User: The target is an NTP pyrophosphohydrolase MazG-like domain-containing protein.

Target sequence: MVLLDDLSTGTENPMGRALALSARAATVGFDWPDVDSVLDKVVEELEELRACLATGGRGTAEELGDLLFAIINVARKLEVDPAVALERTNQKFVSRFGHVERRMLAGAKTWDGASLTELERLWNEAKVLERTRPSSEDSNAEGPHDE

Starting minibinder: QSFRAEFERLVREGGMSRRDQGRFFFLNYQKSRAEERIRRLRRRLAAARAAGGGSSEAAQRIVRRALRVARRFLRRARRQLRQLFARVRRRLAQ

Modelled complex:
């Protein structure tokens, strides 16, 4: 009871709170023995969610919450900040989707008018450009070696 | 039956550290949740069978898969509890 006291009422950052709650509980051994055990839990929660959907959808919100909590615990066991990891994915999505939109506008096309093949090509183009994009640091930047 | 009884015995013998006790409570909780989930999935399977039809058959396959996964998870939770007890007993014997 006292172990979680200062964490029991916060609601503003559910991902951070799940991470903090599970980490605090882990200090007394209330935790998975290894990351493989947590991954098994993720699979179990996913299959339960699938079963809920297949049989009328009752309880899907509860199972989705359990799934998210299990994924946060995977991140904790891997020592990965889940908010940072997710935000990197968000930024990739924005960059790639924005590229597709710019190319479609340049070609005077709408989402309704573009073929799946064309959209896939533009998405893949965005991925290639990310891998080949030079550093944001300009080679002309002033530095000590400019003497 | 007797993961609880064995736990209580080892605690009385002084073999269960605070961390061991936390681990037992966690693993036993996961075991109990899996048991409850299996009962719920069995009910869903029975309901899907009673409904019949093609979409019912697809739903049955999905529920049976979830049941297999939950049973595997339960077996793992039980194994982990036995492993915890074995480690504690080894410490007591030293």
């Amino acid at each position: 009871m006292v172990l979680l006291d200062d964490l029991s009422t916060g609601t503003e950052n559910p991902m951070g709170r799940a991470l903090a709650l599970s980490a605090r509980a882990a200090t007394v051994g209330f935790d998975w023995p290894d990351v493989d055990s947590v991954l098994d839990k993720v699979v179990e929660e996913l299959e339960e969610l699938r079963a809920c959907l297949a049989t009328g959808g009752r309880g899907t919100a509860e199972e989705l919450g359990d799934l998210l909590f299990a994924i946060i615990n995977v991140a904790r066991k891997l020592e990965v900040d889940p908010a940072v990891a997710l935000e990197r994915t968000n930024q990739k999505f924005v960059s790639r989707f924005g590229h597709v939109e710019r190319r479609m506008l340049a070609g005077a096309k709408t989402w309704d008018g573009a073929s799946l093949t064309e959209l896939e090509r533009l998405w893949n183009e965005a991925k290639v450009l990310e891998r080949t994009r030079p550093s944001s640091e300009d080679s002309n930047a002033e530095g000590p070696h400019d003497e | 039956q007797s993961f609880r009884a064995e736990f209580e015995r080892l605690v009385r013998e002084g073999g269960m550290s605070r961390r061991d006790q936390g681990r037992f409570f966690f693993l036993n909780y996961q075991k109990s949740r899996a048991e409850e989930r299996i009962r719920r999935l069995r009910r869903r399977l029975a309901a899907a069978r009673a409904a019949g039809g093609g979409s019912s058959e697809a739903a049955q396959r999905i529920v049976r898969r979830a049941l297999r996964v939950a049973r595997r998870f339960l077996r793992r939770a039980r194994r982990q509890l036995r492993q915890l007890f074995a480690r504690v007993r080894r410490r007591l014997a030293q």

All structures and binding effects discussed here are computed rather than measured.

What happens on swapping the binder's arginine 40 to lysine?

Reply: The modelled interface holds about level, so the starting design remains the incumbent. Arg40, on helix 2, forms salt bridges with target Glu48 and Glu63. Lysine keeps the positive charge but finds no lasting partner, suggesting that these bridges are dispensable.

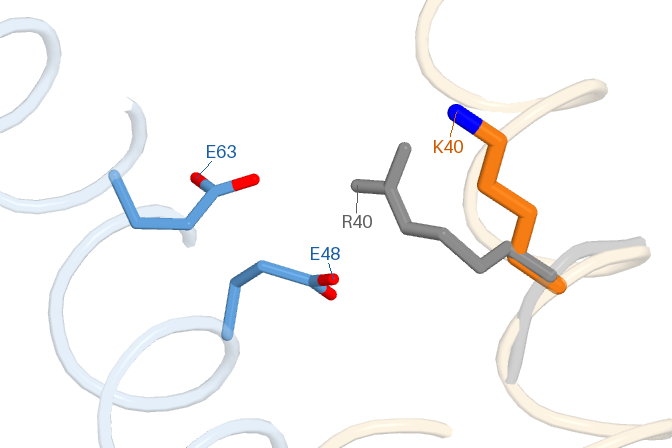
Arginine 40 (gray) to lysine (orange), with target Glu48 and Glu63 in blue. These views use one predicted model apiece and draw its polar contacts as dashes; some don't hold up in repeat predictions, and the text doesn't count them.

User: What about arginine 4 to glutamate?

Reply: It brings a predicted gain and becomes the incumbent. Neither residue at this helix 1 position steadily contacts the target. Binder Arg44 adds a hydrogen bond to the backbone of target Ala51, but the contacts offer no direct explanation for the gain.

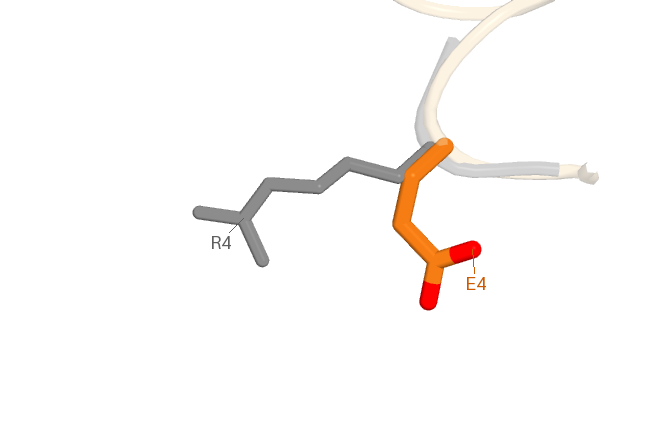
Arginine 4 to glutamate, with no target residue near enough to draw.

User: With Glu4 in place, how does arginine 23 to glutamate fare?

Reply: The modelled interface deteriorates. Arg23, on helix 2, hydrogen-bonds to the backbones of target Gly29 and Asp31 and rests against Pro33. Glutamate lies against Gly29 and retains only the backbone-to-backbone bond to it. Its carboxylate cannot donate hydrogen bonds, which probably makes it a poor partner for this loop.

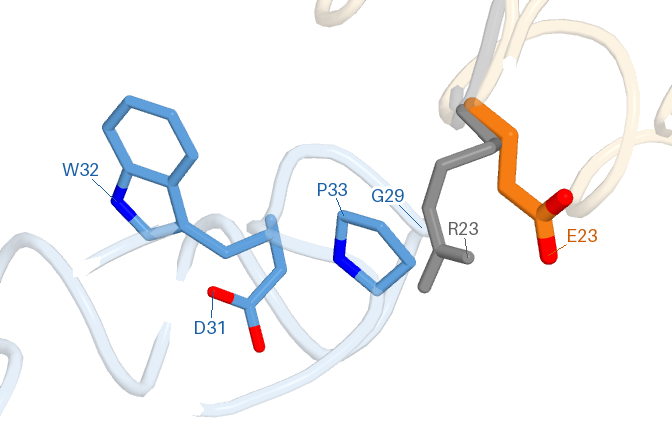
Arginine 23 to glutamate, beside target Gly29, Asp31, Trp32 and Pro33.

User: And arginine 19 to isoleucine?

Reply: The prediction is essentially unchanged, and Arg19 stays. This helix 2 swap trades hydrogen bonds to the backbones of target Ala26 and Thr27 for nonpolar contact with Val28 and Gly29. The two arrangements may be worth about the same.

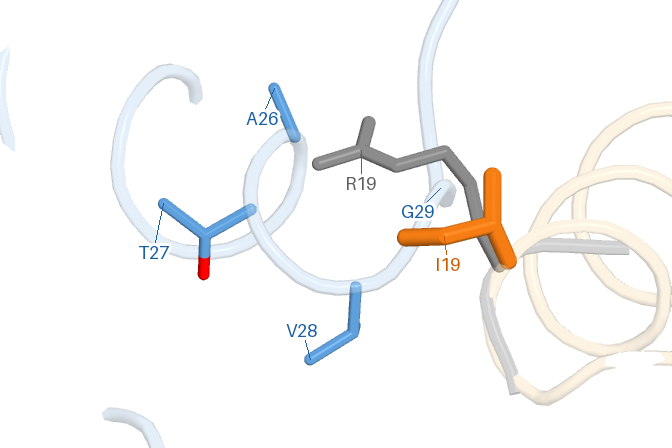
Arginine 19 to isoleucine, with target Ala26, Thr27, Val28 and Gly29.

User: What does tyrosine 29 to aspartate do?

Reply: It makes little predicted difference, so the incumbent stands. Tyr29, on helix 2, only grazes target Phe30, and aspartate has no persistent contact. Elsewhere, binder Arg33 loses its salt bridges to target Glu45 and Asp66, while binder Arg40 gains one to Glu63.

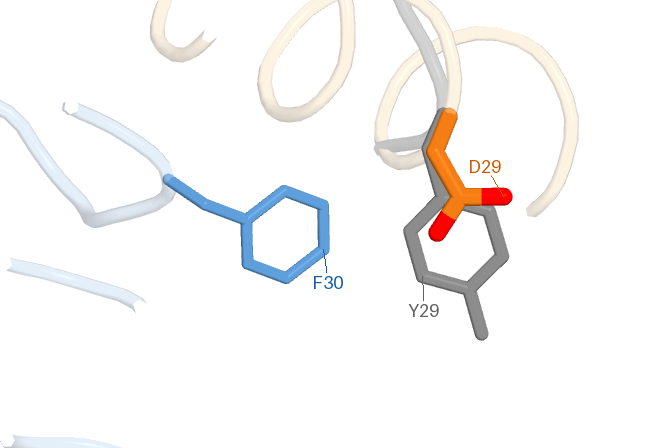
Tyrosine 29 to aspartate, near target Phe30.

User: How about phenylalanine 73 to tryptophan?

Reply: This variant shows a predicted loss. Phe73, on helix 3, nestles among target Trp32, Asp40, Lys41 and Glu44. Tryptophan keeps those neighbours and also reaches Ser37, while binder Arg76 loses contact with target Asp36. The larger ring may fit less comfortably despite touching more of the target.

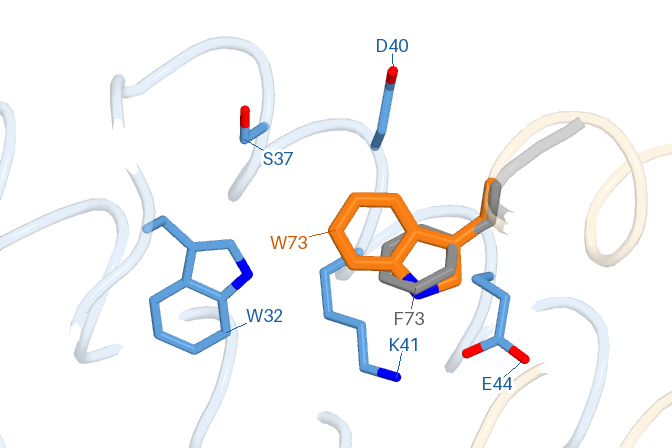
Phenylalanine 73 to tryptophan, among target Trp32, Ser37, Asp40, Lys41 and Glu44.

User: What comes of arginine 76 to asparagine?

Reply: Predicted binding stays much the same, and the swap is not kept. From helix 3, Arg76 forms salt bridges with target Asp34 and Asp40, bonds to the Asp36 backbone and touches Ser37. The shorter, neutral asparagine merely brushes Asp40, so that network seems to contribute less than its extent suggests.

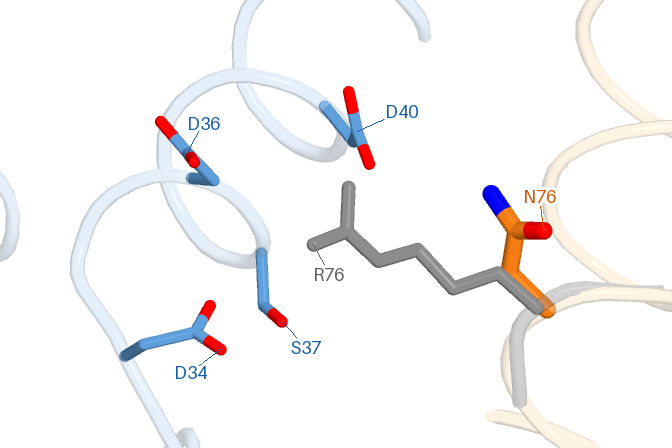
Arginine 76 to asparagine, with target Asp34, Asp36, Ser37 and Asp40.

User: And arginine 37 to isoleucine?

Reply: The result is a predicted loss. Although close to the like charge of target Lys41, Arg37 on helix 2 forms salt bridges with Glu44, Glu45, Glu48 and Glu63. Isoleucine only skims Glu44 and Glu48, probably leaving this acidic cluster short of a positive partner.

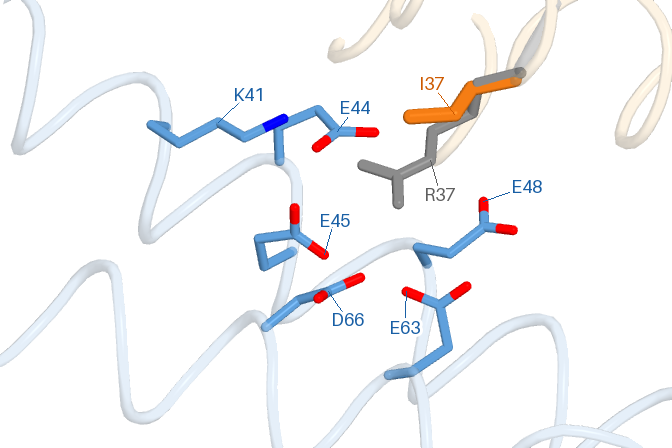
Arginine 37 to isoleucine, facing target Lys41, Glu44, Glu45, Glu48, Glu63 and Asp66.

User: What is the effect of arginine 76 to methionine?

Reply: The modelled interface neither improves nor deteriorates appreciably, so Arg76 remains. Methionine leans on target Ser37 and gives up the bridges to Asp34 and Asp40. Together with the asparagine variant, this suggests that charge is optional here.

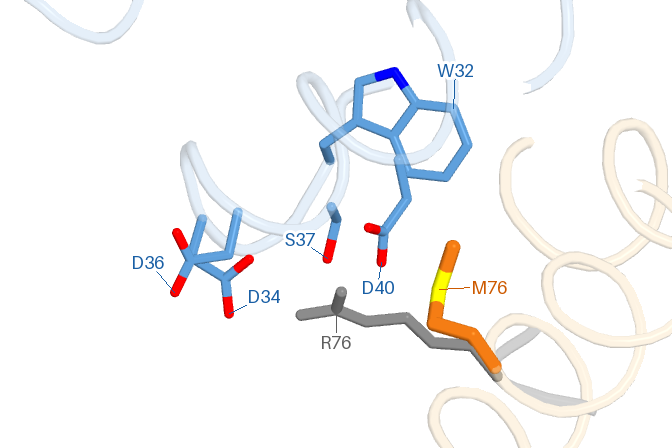
Arginine 76 to methionine, near target Trp32, Asp34, Asp36, Ser37 and Asp40.

User: How does arginine 23 to asparagine compare?

Reply: Against the incumbent, it is a predicted loss. Asparagine keeps the backbone-to-backbone bond with target Gly29 and a bond to the Asp31 backbone, but lacks arginine's additional Gly29 bond and its Pro33 contact. Both replacements tried here are shorter, so reach may matter as well as hydrogen bonding.

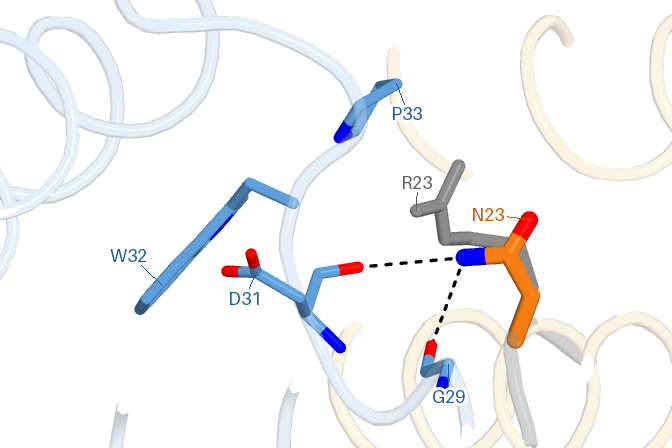
Arginine 23 to asparagine, beside target Gly29, Asp31, Trp32 and Pro33.

User: What about glutamine 30 to glutamate?

Reply: The modelled interface deteriorates sharply. Gln30, on helix 2, lies against target Trp32 and hydrogen-bonds to Lys41. Glutamate makes a salt bridge with Lys41, but both it and binder Phe73 lose their packing against Trp32. One plausible reading is that the bridge cannot repay the cost of partly burying a charge and disturbing the aromatic contacts.

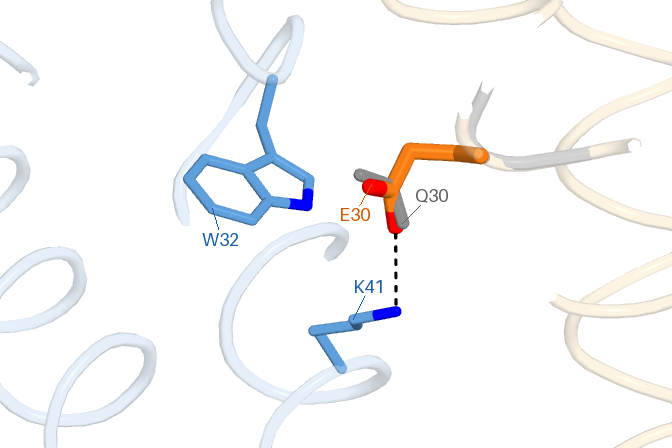
Glutamine 30 to glutamate, with target Trp32 and Lys41.

User: And alanine 34 to tyrosine?

Reply: A large predicted loss follows. Ala34, on helix 2, scarcely reaches target Glu44, whereas tyrosine presses against it and adds a hydrogen bond. However, binder Arg23 loses a bond to target Gly29 and its Pro33 contact, and binder Gln30 parts from target Trp32. The added bulk may push the helix out of position.

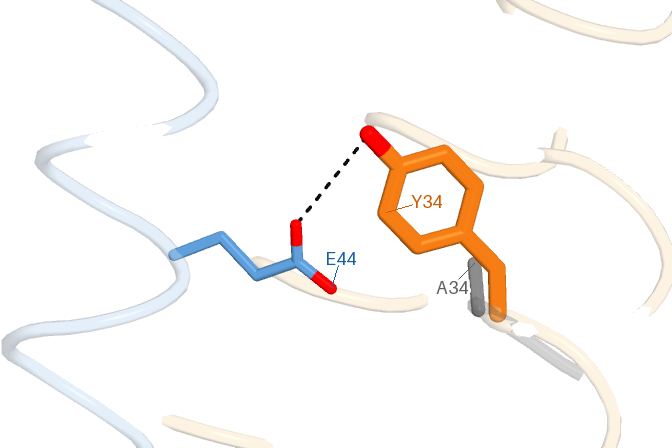
Alanine 34 to tyrosine, next to target Glu44.

User: What happens with phenylalanine 73 to tyrosine?

Reply: The modelled interface improves, making this variant, which also carries Glu4, the incumbent. The ring still sits against target Asp40, Lys41 and Glu44, while packing with Trp32 gives way to a hydrogen bond. Binder Phe25 also meets target Phe30, although binder Gln30 loses its Trp32 contact. The hydroxyl probably helps by supplying a polar partner without tryptophan's bulk.

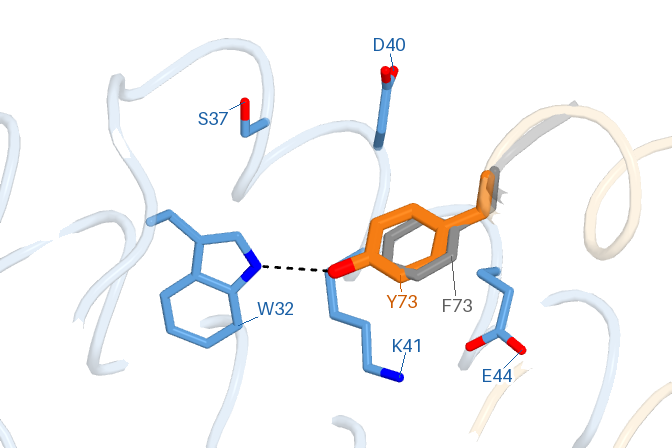
Phenylalanine 73 to tyrosine, among target Trp32, Ser37, Asp40, Lys41 and Glu44.

User: On that background, what does glutamine 80 to asparagine do?

Reply: The prediction hardly moves, and Gln80 is retained. Both amides reach from helix 3 to touch target Pro33 and hydrogen-bond to Ser37, so the shorter one appears to do the same job.

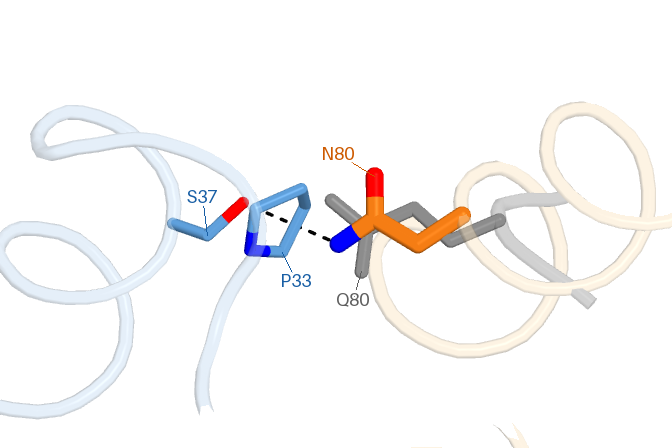
Glutamine 80 to asparagine, with target Pro33 and Ser37.

User: How about arginine 19 to lysine?

Reply: There is no clear predicted gain or loss, and the incumbent stays. In this background, Arg19 only brushes the target from Ala26 to Gly29. Lysine settles against Gly29, and binder Leu27 picks up contact with target Pro33. As with isoleucine, the position looks tolerant.

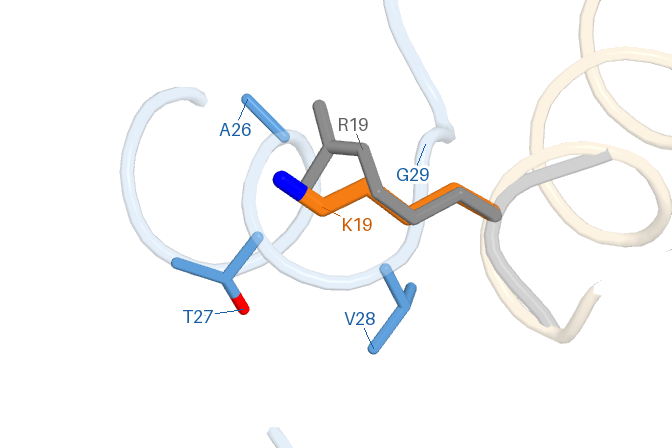
Arginine 19 to lysine, near target Ala26, Thr27, Val28 and Gly29.

User: Which design comes out best overall?

Reply: The one combining arginine 4 to glutamate with phenylalanine 73 to tyrosine, which shows a large predicted gain over the start and a confidently modelled interface.

Final sequence: QSFEAEFERLVREGGMSRRDQGRFFFLNYQKSRAEERIRRLRRRLAAARAAGGGSSEAAQRIVRRALRVARRYLRRARRQLRQLFARVRRRLAQ

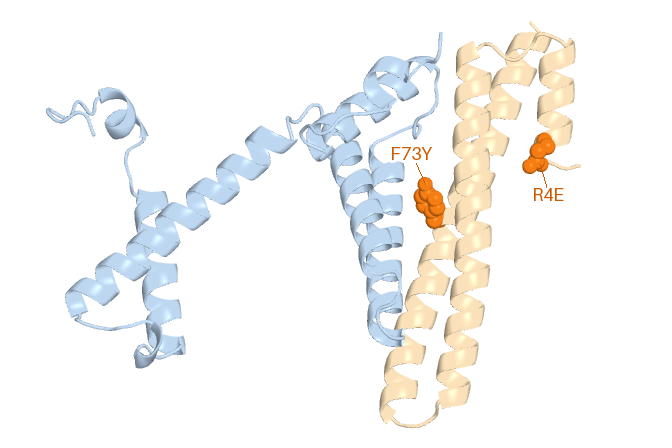
The final complex, with the target pale blue, the binder pale orange and the changed side chains, Glu4 and Tyr73, as orange spheres.

User: What does this target want from a binder?

Reply: The predictions favor binder helices 2 and 3 covering the target's loop around Trp32 and the acidic surface beside it. They prefer a long hydrogen-bond donor, arginine, at binder position 23 for the loop backbone, and a positive arginine at 37 for the glutamate cluster. At 73 they favor tyrosine, whose ring packs while its hydroxyl can bond to target Trp32. Position 30 does better as neutral glutamine and 34 as small alanine, while Glu4 is favored for unclear reasons. Binder Phe26, Ile62, Arg65 and Val69 also line the interface, but no variant tests them.

Binder positions 19, 29, 40, 76 and 80 tolerate the swaps tried. The predictions argue against shorter side chains at 23, a negative charge at 30, bulk at 34, a nonpolar residue at 37 and tryptophan at 73, even where the swap adds a contact of its own.